# Shaping a nanobody against a stress-response A/B barrel protein

The target was a stress-response A/B barrel domain-containing protein from leotiomyceta.

Target sequence: MSTKPIRRVTLFKIPTEEGQEQLLAKYRTLPQEALKDGAPYLLDIQAGKAFPDQRAQDFTLAVSTVFKNKEDMLFYDTECTGHAGIKKVAMAVHEGVMIVYFESIFD

Starting nanobody, numbered sequentially rather than by an antibody scheme: EVQLVESGGGLVQPGGSLTLSCAASGFTDIPDVMAWYRQAPGKKRELVAYIFLDGSTKYMKSVKGRFTISRDNAKNSVYLQMNSLRAEDTAVYYCAAGDWSRLKKYWGQGTLVTVSS

Computed backbone of the complex, before any changes:
């Protein structure tokens, strides 16, 4: 049974600057809004616009989240109201999304 | 099978108005968000406006004050009222709907709006 954190990378294709700014505004408040039983539970959150590069394959926004375990990641996806707000804006503005999660070999 | 079918496009003079409609079918649940996009010749498709299930809305800056998005949840439909149309509004308009449980977006085939004197 693993005790390592779960690290997650989410990439969005959001071609418009306005759409990127709308989604980043939701991420900006996520540390205060992502609560489990009234307490913050995300170990880390980073988000930003991708620099232009053809290797980015039209992905324009990157997000990194860290969870204590898979249970907290499941809560993030199914019960967290802070993340629910992000999902709604993302569904309006994105034209592609990629999500991977893993245990780091350095943890 | 999920389908989005747009209608209401056409030729209109500058300053005129049009109403676009989009009927959605094949969804298990009413979509949380429905949106209008547009694609002008030689340009990338761009967001115009979107509306959440609770009726809250967001608009691209270039259309704010001129366009109004609305939805009829009972008919699973979204509308775009376009007023004070300008030549730069000429585009194919696409309806889109999101399924947040699957991180998936569905698209219609588009309806052409031409603003020309």
């Amino acid at each position: 049974m693993s005790t390592k954190p779960i690290r997650r990378v989410t990439l969005f294709k959001i071609p418009t600057e306005e759409g990127q700014e709308q989604l980043l505004a939701k991420y900006r408040t996520l540390p205060q809004e992502a609560l489990k039983d009234g307490a913050p539970y995300l170990l880390d959150i980073q988000a930003g616009k991708a620099f232009p590069d053809q290797r980015a394959q039209d992905f324009t926004l990157a997000v990194s989240t860290v969870f204590k375990n898979k249970e907290d990641m499941l809560f993030y996806d199914t019960e967290c109201t802070g993340h629910a707000g992000i999902k709604k804006v993302a569904m309006a503005v994105h034209e592609g999304v990629m999500i991977v999660y893993f245990e780091s070999i350095f943890d | 099978e999920v389908q989005l079918v747009e209608s209401g496009g056409g030729l209109v003079q500058p300053g005129g108005s049009l109403t676009l409609s989009c009927a959605a079918s094949g969804f298990t649940d009413i979509p949380d968000v429905m949106a209008w996009y547009r694609q002008a010749p030689g340009k990338k498709r761009e967001l115009v406006a979107y509306i959440f299930l609770d009726g809250s809305t967001k608009y691209m800056k270039s259309v704010k004050g001129r366009f109004t998005i609305s939805r009829d949840n009972a008919k699973n439909s979204v509308y775009l009222q376009m007023n004070s149309l300008r030549a730069e509004d000429t585009a194919v308009y696409y309806c889109a709907a999101g399924d947040w449980s699957r991180l998936k977006k569905y698209w219609g085939q588009g309806t052409l709006v031409t603003v020309s004197s």

Every structure and outcome described here was predicted by computer, not measured.

## The end of CDR3

With the binder's Lys105 mutated to Tyr, the predicted complex was far weaker. Lys105, in the CDR3 loop, had hydrogen-bonded to the backbone of the target's Met91, Ala92 and His94, whereas the tyrosine variant could not be placed reliably. A lysine's flexible, charged tip can reach several backbone oxygens at once, which a rigid ring probably could not do. The mutation was dropped.

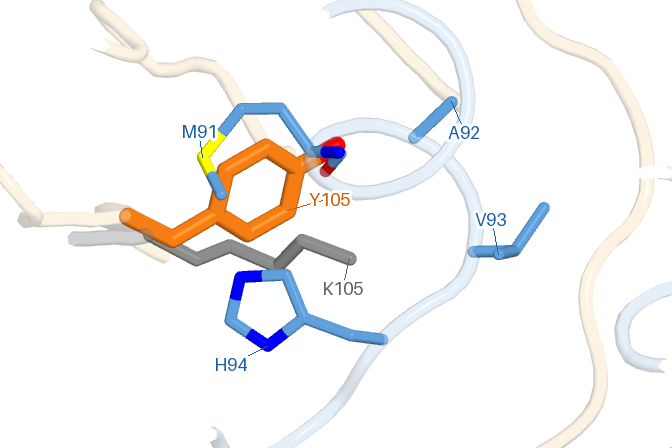
Lys105 to Tyr, laid onto the earlier pose, with the old side chain gray, the new one orange and target residues Met91, Ala92, Val93 and His94 blue. These views use one predicted model apiece and draw its polar contacts as dashes; only those that persist from model to model count as bonds in the text.

Next door, Lys104 to Glu lowered the predicted affinity. The lysine had only grazed the target's Met91, yet with glutamate no convincing binding arrangement emerged. So faint a contact did not explain the loss, and the starting design remained the best so far.

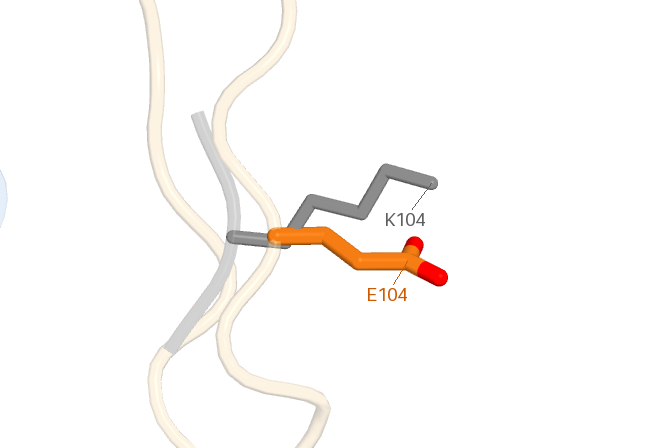
Lys104 to Glu, with no target residue near enough to be drawn.

## CDR2 and CDR3 along the target's helix

The next candidate combined Tyr50 to Asp, Phe52 to Tyr and Trp100 to Ile, and appeared to boost predicted binding greatly. In CDR2, Tyr50 had hydrogen-bonded to the target's Gln22 and rested against Gln22, Ala92 and Val93, while Asp50 only brushed Ala92. Tyr52 kept the phenylalanine's contact with target Lys88 but not with Val89. In CDR3, Ile100 lay against target Lys87 and Met91, as the tryptophan had.

The whole nanobody also shifted. In its framework, Tyr37 gained a hydrogen bond to the backbone of target Met91, and Lys44 met target Pro15 and Thr16. Binder Val33 lost its packing against Met91, and binder Lys61 its backbone hydrogen bond to target Glu18. Removing two bulky rings may have let the binder settle better, but no single mutation could be credited. All three were carried forward.

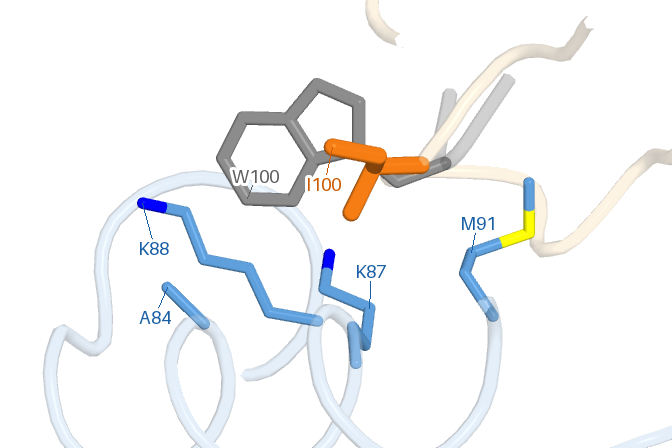
Trp100 to Ile beside target residues Ala84, Lys87, Lys88 and Met91.

Leu103 to Val seemed to hurt modelled binding badly. The leucine had nestled among the target's Phe12, Lys87, Met91 and Val97. Valine kept the backbone hydrogen bond to target His94 and touched Lys87, Ala90 and Met91 on the helix, but no longer reached Phe12 and Val97 on the strands. It was probably too short for this hydrophobic pocket, and a new contact between binder Lys105 and target His94 did not compensate. Leucine stayed.

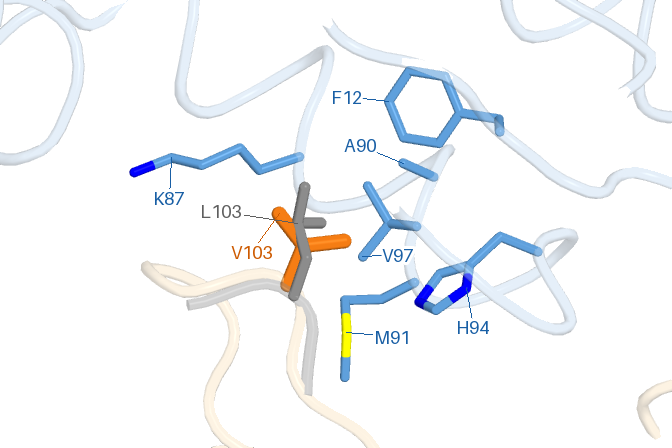
Leu103 to Val among target residues Phe12, Lys87, Ala90, Met91, His94 and Val97.

When Lys105 to Leu was introduced, the computed complex was much weaker than with the best design so far. The lysine had lain against target Met91 and hydrogen-bonded to the backbone of Met91 and His94, while the variant had no dependable position. Leucine's side chain cannot donate hydrogen bonds, a likely reason for the loss, and lysine was retained.

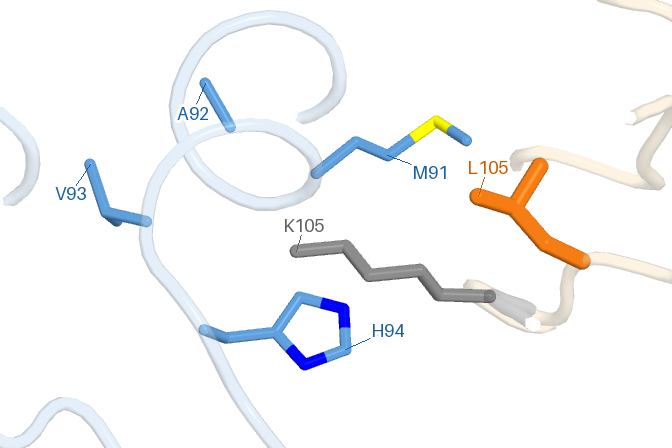
Lys105 to Leu near target residues Met91, Ala92, Val93 and His94.

## CDR1 and the CDR3 loop

Ile30 to Val, in CDR1, was about neutral for predicted affinity. Neither side chain made lasting contact with the target, so trimming one carbon presumably changed little at the interface. The mutation was not kept.

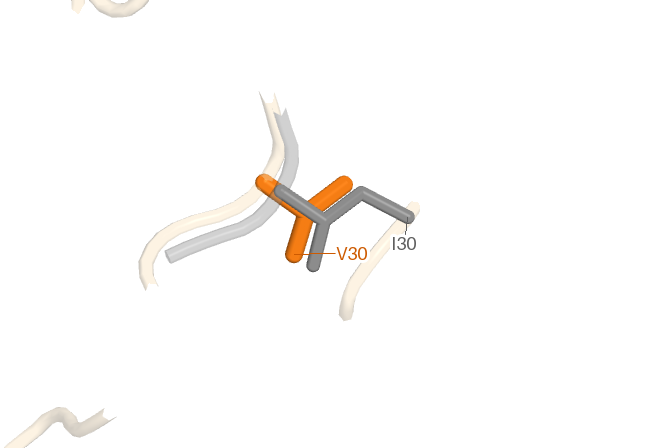
Ile30 to Val, with no target residue close enough to show.

Lys104 to Glu, now made on the triple mutant, appeared to improve predicted binding and joined the best design so far. Both side chains merely skimmed target Met91, but elsewhere binder Ser101 gained a hydrogen bond to the backbone of target Asp77. The benefit may therefore have been indirect, through the shape of the loop. The same mutation had hurt the starting design, a reminder that a substitution's effect can depend on the sequence around it.

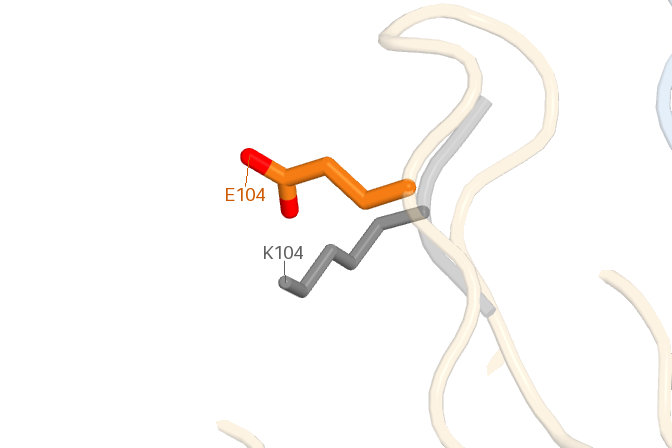
Lys104 to Glu, with no target residue within drawing distance.

Ile100 to Tyr seemed to damage computed binding severely and was discarded. Isoleucine had sat against the target's Lys87 and Met91, and with tyrosine the binder's placement became uncertain. The shifted interface may have suited a compact side chain here, although the starting design had accommodated an even larger tryptophan.

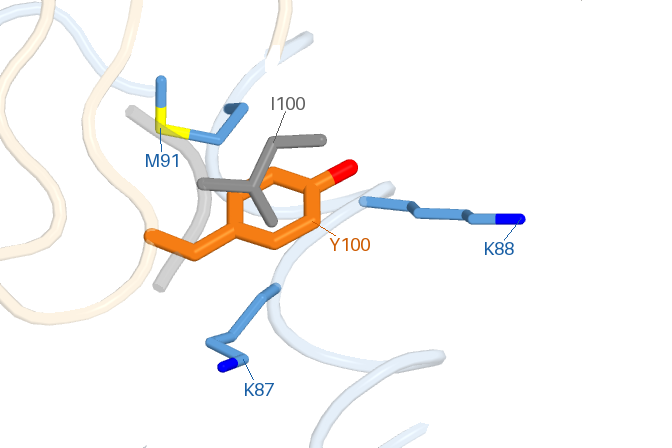
Ile100 to Tyr next to target residues Lys87, Lys88 and Met91.

With Glu104 changed to His, the modelled complex was far weaker. Glutamate had hardly touched target Met91, yet the histidine variant found no reliable fit. Direct contacts did not account for this, and glutamate stayed.

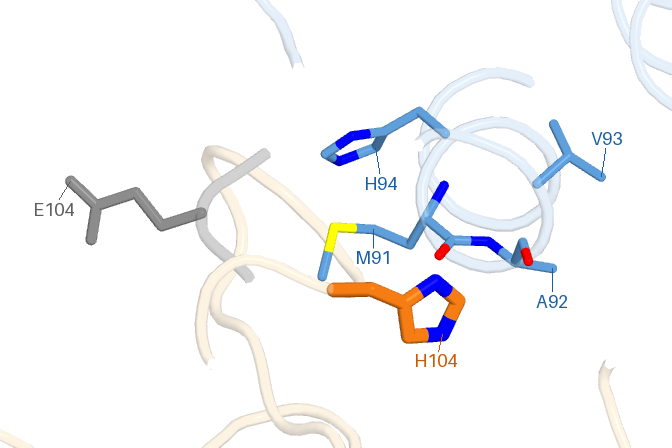
Glu104 to His, overlaid on the earlier pose, with target residues Met91, Ala92, Val93 and His94.

## Around the target's Lys88 and Met91

The binder's Tyr52 to Trp mutation reduced expected affinity and was set aside. Tyrosine had leaned on target Lys88, and tryptophan reached both Lys88 and Met91. However, binder Ser101 lost its hydrogen bonds to target Asp77 and Lys87, suggesting that the larger ring gained its contact at the expense of CDR3.

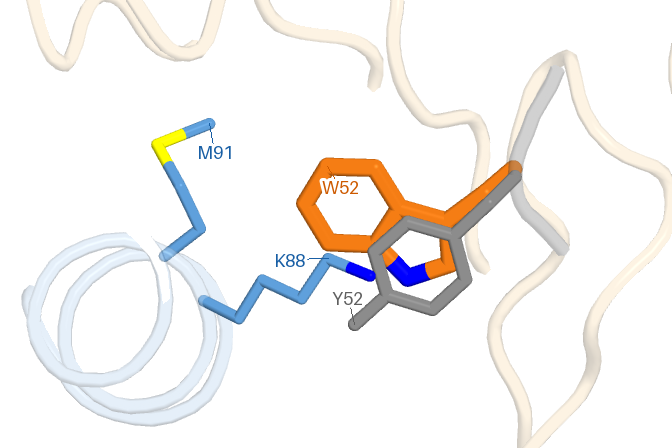
Tyr52 to Trp with target residues Lys88 and Met91.

In the predictions, Tyr52 to Ile also appeared to compromise binding. Isoleucine gave up the contact with target Lys88 and made no steady replacement. A flat ring can lie along the hydrocarbon stem of a lysine, which the shorter, branched side chain probably could not reach. Tyrosine was kept.

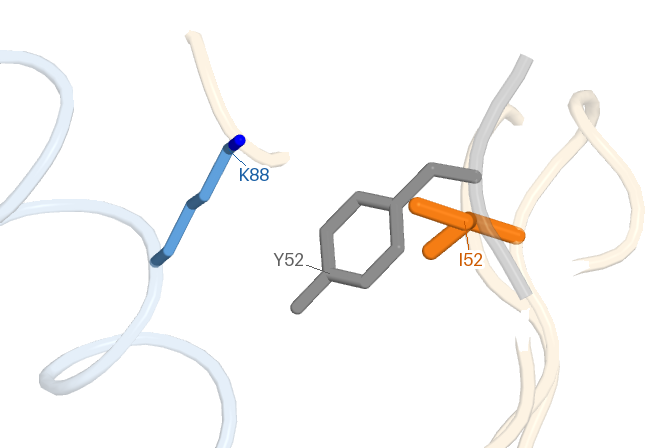
Tyr52 to Ile beside target residue Lys88.

Over in CDR1, Val33 to Tyr seemed to help predicted binding. Since the nanobody's shift, valine had made only glancing contact with target Met91, whereas tyrosine packed against it. Aromatic rings pair well with methionine's sulfur-containing side chain, and the added reach probably closed a gap. This candidate became the best design so far.

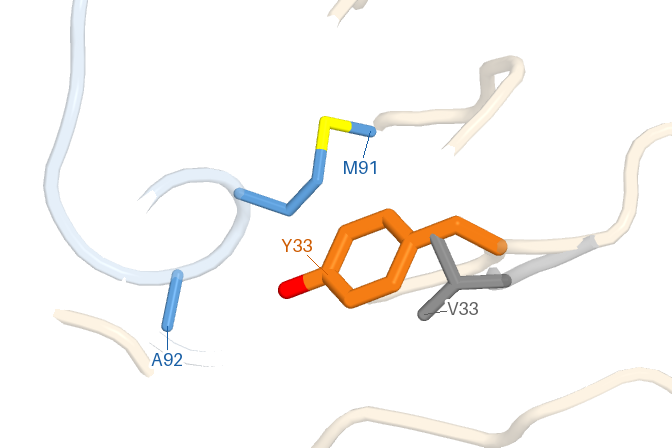
Val33 to Tyr near target residues Met91 and Ala92.

When Leu103 to Tyr, Glu104 to Met and Lys105 to Leu were introduced together, the predicted complex was much weaker. Leu103 had filled the pocket by target Phe12 and Val97, Glu104 had grazed Met91, and Lys105 had bonded to the backbone of Met91 and His94. The variant had no trustworthy placement, so this candidate alone could not show how the loss was shared. None of the three was kept.

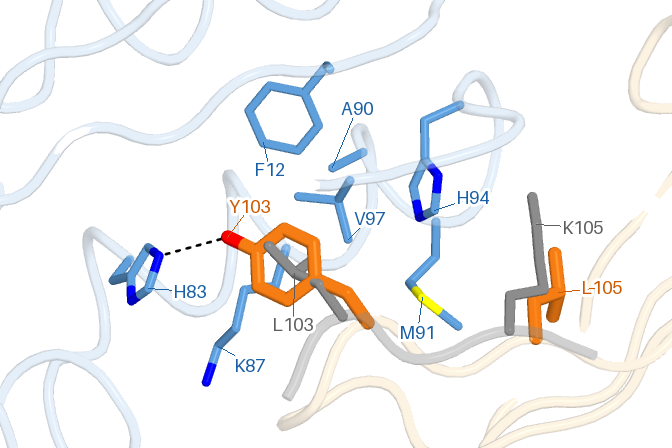
Leu103 to Tyr and Lys105 to Leu among target residues including Phe12, His83, Met91, His94 and Val97.

Tyr52 to Pro left computed affinity about the same and was not adopted. Proline lost the contact with target Lys88, as isoleucine had, but this time binder Asp54 formed a salt bridge with that lysine. The charge pair may have made up for the missing ring.

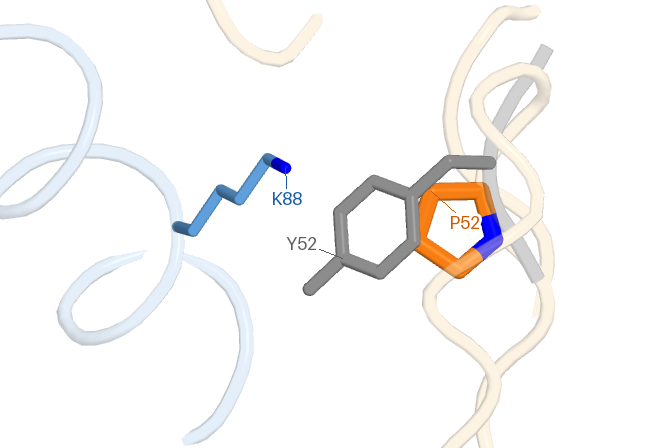
Tyr52 to Pro beside target residue Lys88.

## CDR3 and CDR2 near the end of the helix

Glu104 to Ile appeared to weaken modelled binding sharply and was dropped. Glutamate's only contact had been a light one with target Met91, but the isoleucine variant could not be positioned with any certainty. As with histidine, the contacts offered no explanation, though an effect on loop shape or charge was possible.

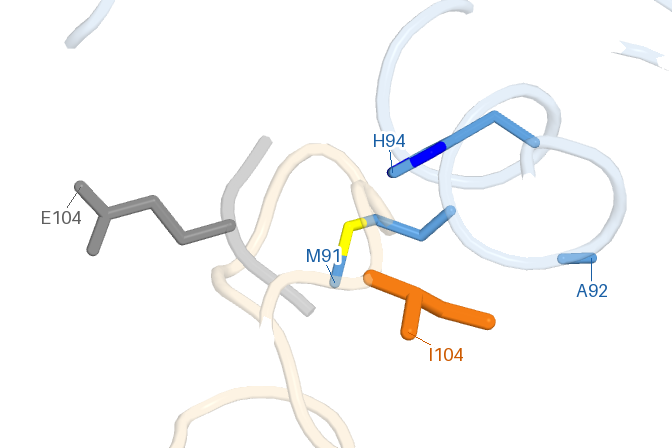
Glu104 to Ile, superimposed on the earlier pose, with target residues Met91, Ala92 and His94.

On its own, Leu103 to Tyr seemed to hurt predicted binding. Tyrosine kept leucine's contacts with target Phe12, Lys87 and Val97 and its backbone bond to His94. It also reached Ala90, Ile99 and His83, hydrogen-bonding to the last. Yet it no longer packed against Met91, and binder Ser101 lost its bonds to target Asp77 and Lys87. The bigger ring probably displaced the loop, and leucine remained.

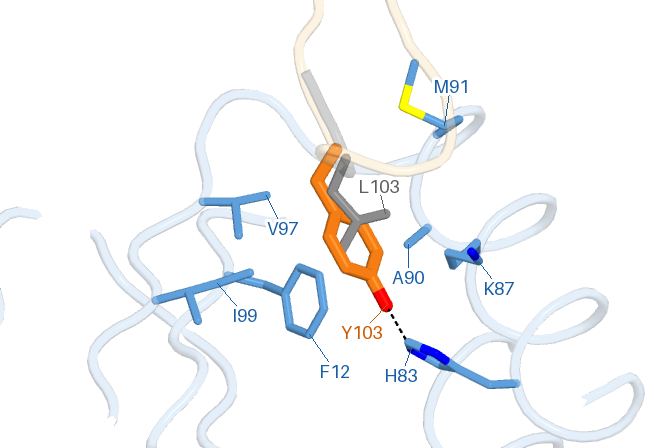
Leu103 to Tyr among target residues Phe12, His83, Lys87, Ala90, Met91, Val97 and Ile99.

With Asp50 changed to Pro, the computed complex was essentially no different in strength. Aspartate had scarcely met target Ala92, and proline made no consistent contact, so there was apparently little to lose. Aspartate stayed in place.

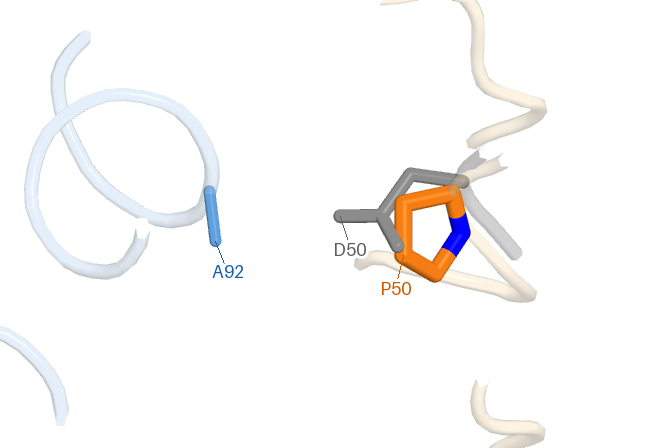
Asp50 to Pro near target residue Ala92.

Gly98 to Lys, in CDR3, greatly reduced predicted affinity and was rejected. Glycine had only brushed target Met91. Lysine packed against it, but the nanobody bound in a different orientation, suggesting that the earlier arrangement had no room for a long, charged side chain here.

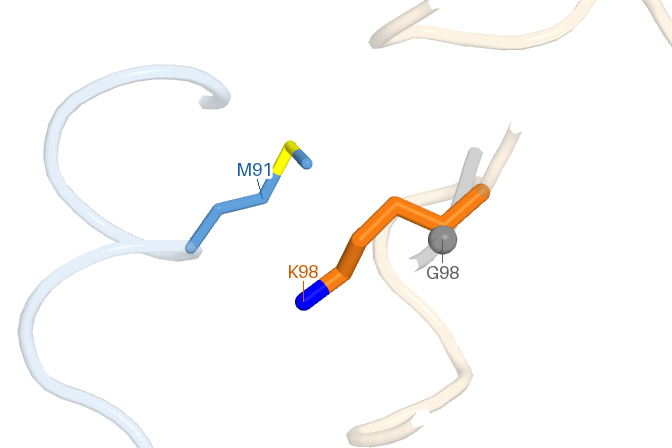
Gly98 to Lys beside target residue Met91.

Lys105 to Leu, this time with Tyr33 and Glu104 present, again appeared to compromise predicted binding severely. Leucine still rested on target Met91, but lacked lysine's packing against His94 and its hydrogen bonds to the backbone of both residues. Binder Leu103 also lost its backbone bond to His94, and binder Tyr37 its packing against target Ala92. Lysine's polar tip thus seemed to help hold its neighbours in place, and it was retained.

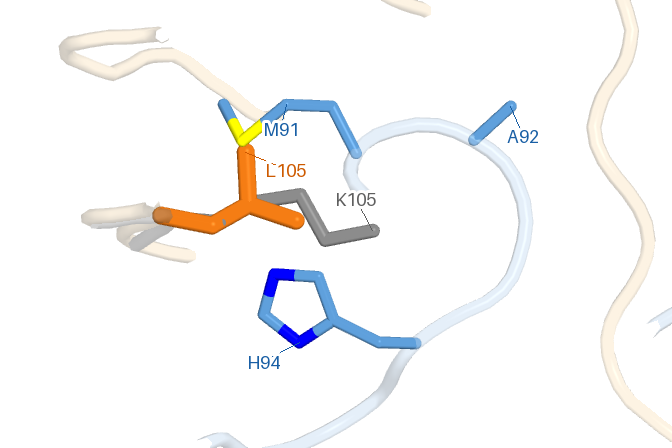
Lys105 to Leu with target residues Met91, Ala92 and His94.

## The whole interface

The best design overall was the candidate that added Val33 to Tyr to the earlier Tyr50 to Asp, Phe52 to Tyr, Trp100 to Ile and Lys104 to Glu. It was predicted to bind far better than the starting nanobody, and its interface was modelled with confidence.

Final sequence: EVQLVESGGGLVQPGGSLTLSCAASGFTDIPDYMAWYRQAPGKKRELVADIYLDGSTKYMKSVKGRFTISRDNAKNSVYLQMNSLRAEDTAVYYCAAGDISRLEKYWGQGTLVTVSS

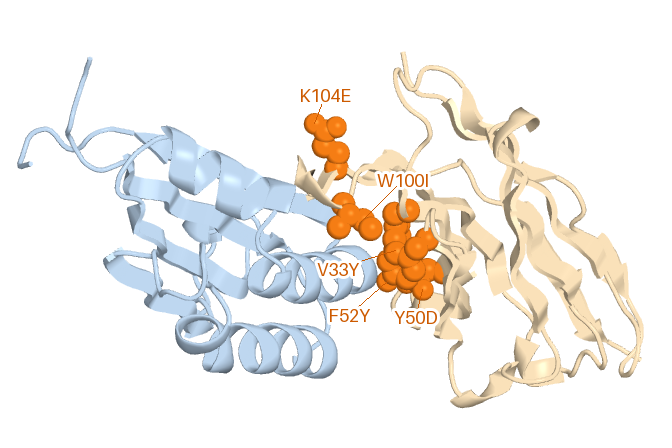
The final complex, with the target pale blue, the binder pale orange and side chains that differ from the start as orange spheres.

The predictions favored a binder that surrounded the target's Met91 and hydrogen-bonded to the backbone around it. Binder Lys105 bonded to the backbone of Met91 and His94, and binder Tyr37 to that of Met91 and Ala92. Packing came from an aromatic ring at binder position 33, a compact hydrophobic side chain at 100, and a leucine at 103 long enough to reach target Phe12 and Val97.

Around that core, binder Ser101 bonded to target Asp77 and Lys87, and binder Tyr52 covered target Lys88. In the framework, Lys44 met target Pro15 and Thr16 and Arg45 formed a salt bridge with target Glu95, though these two, like Tyr37 and Ser101, were never mutated. Glutamate was preferred at binder position 104, but only after the nanobody had shifted. Positions 30 and 50 tolerated the single mutations tried.

The predictions argued against replacing the binder's Lys105 with a hydrophobic or aromatic residue, shortening or enlarging Leu103, and putting lysine at 98, tyrosine at 100, or histidine or isoleucine at 104. They also disfavored giving up the contact with target Lys88 without a substitute. At binder positions 52 and 103, they favored side chains that preserved Ser101's hydrogen bonds over larger rings that touched more of the target.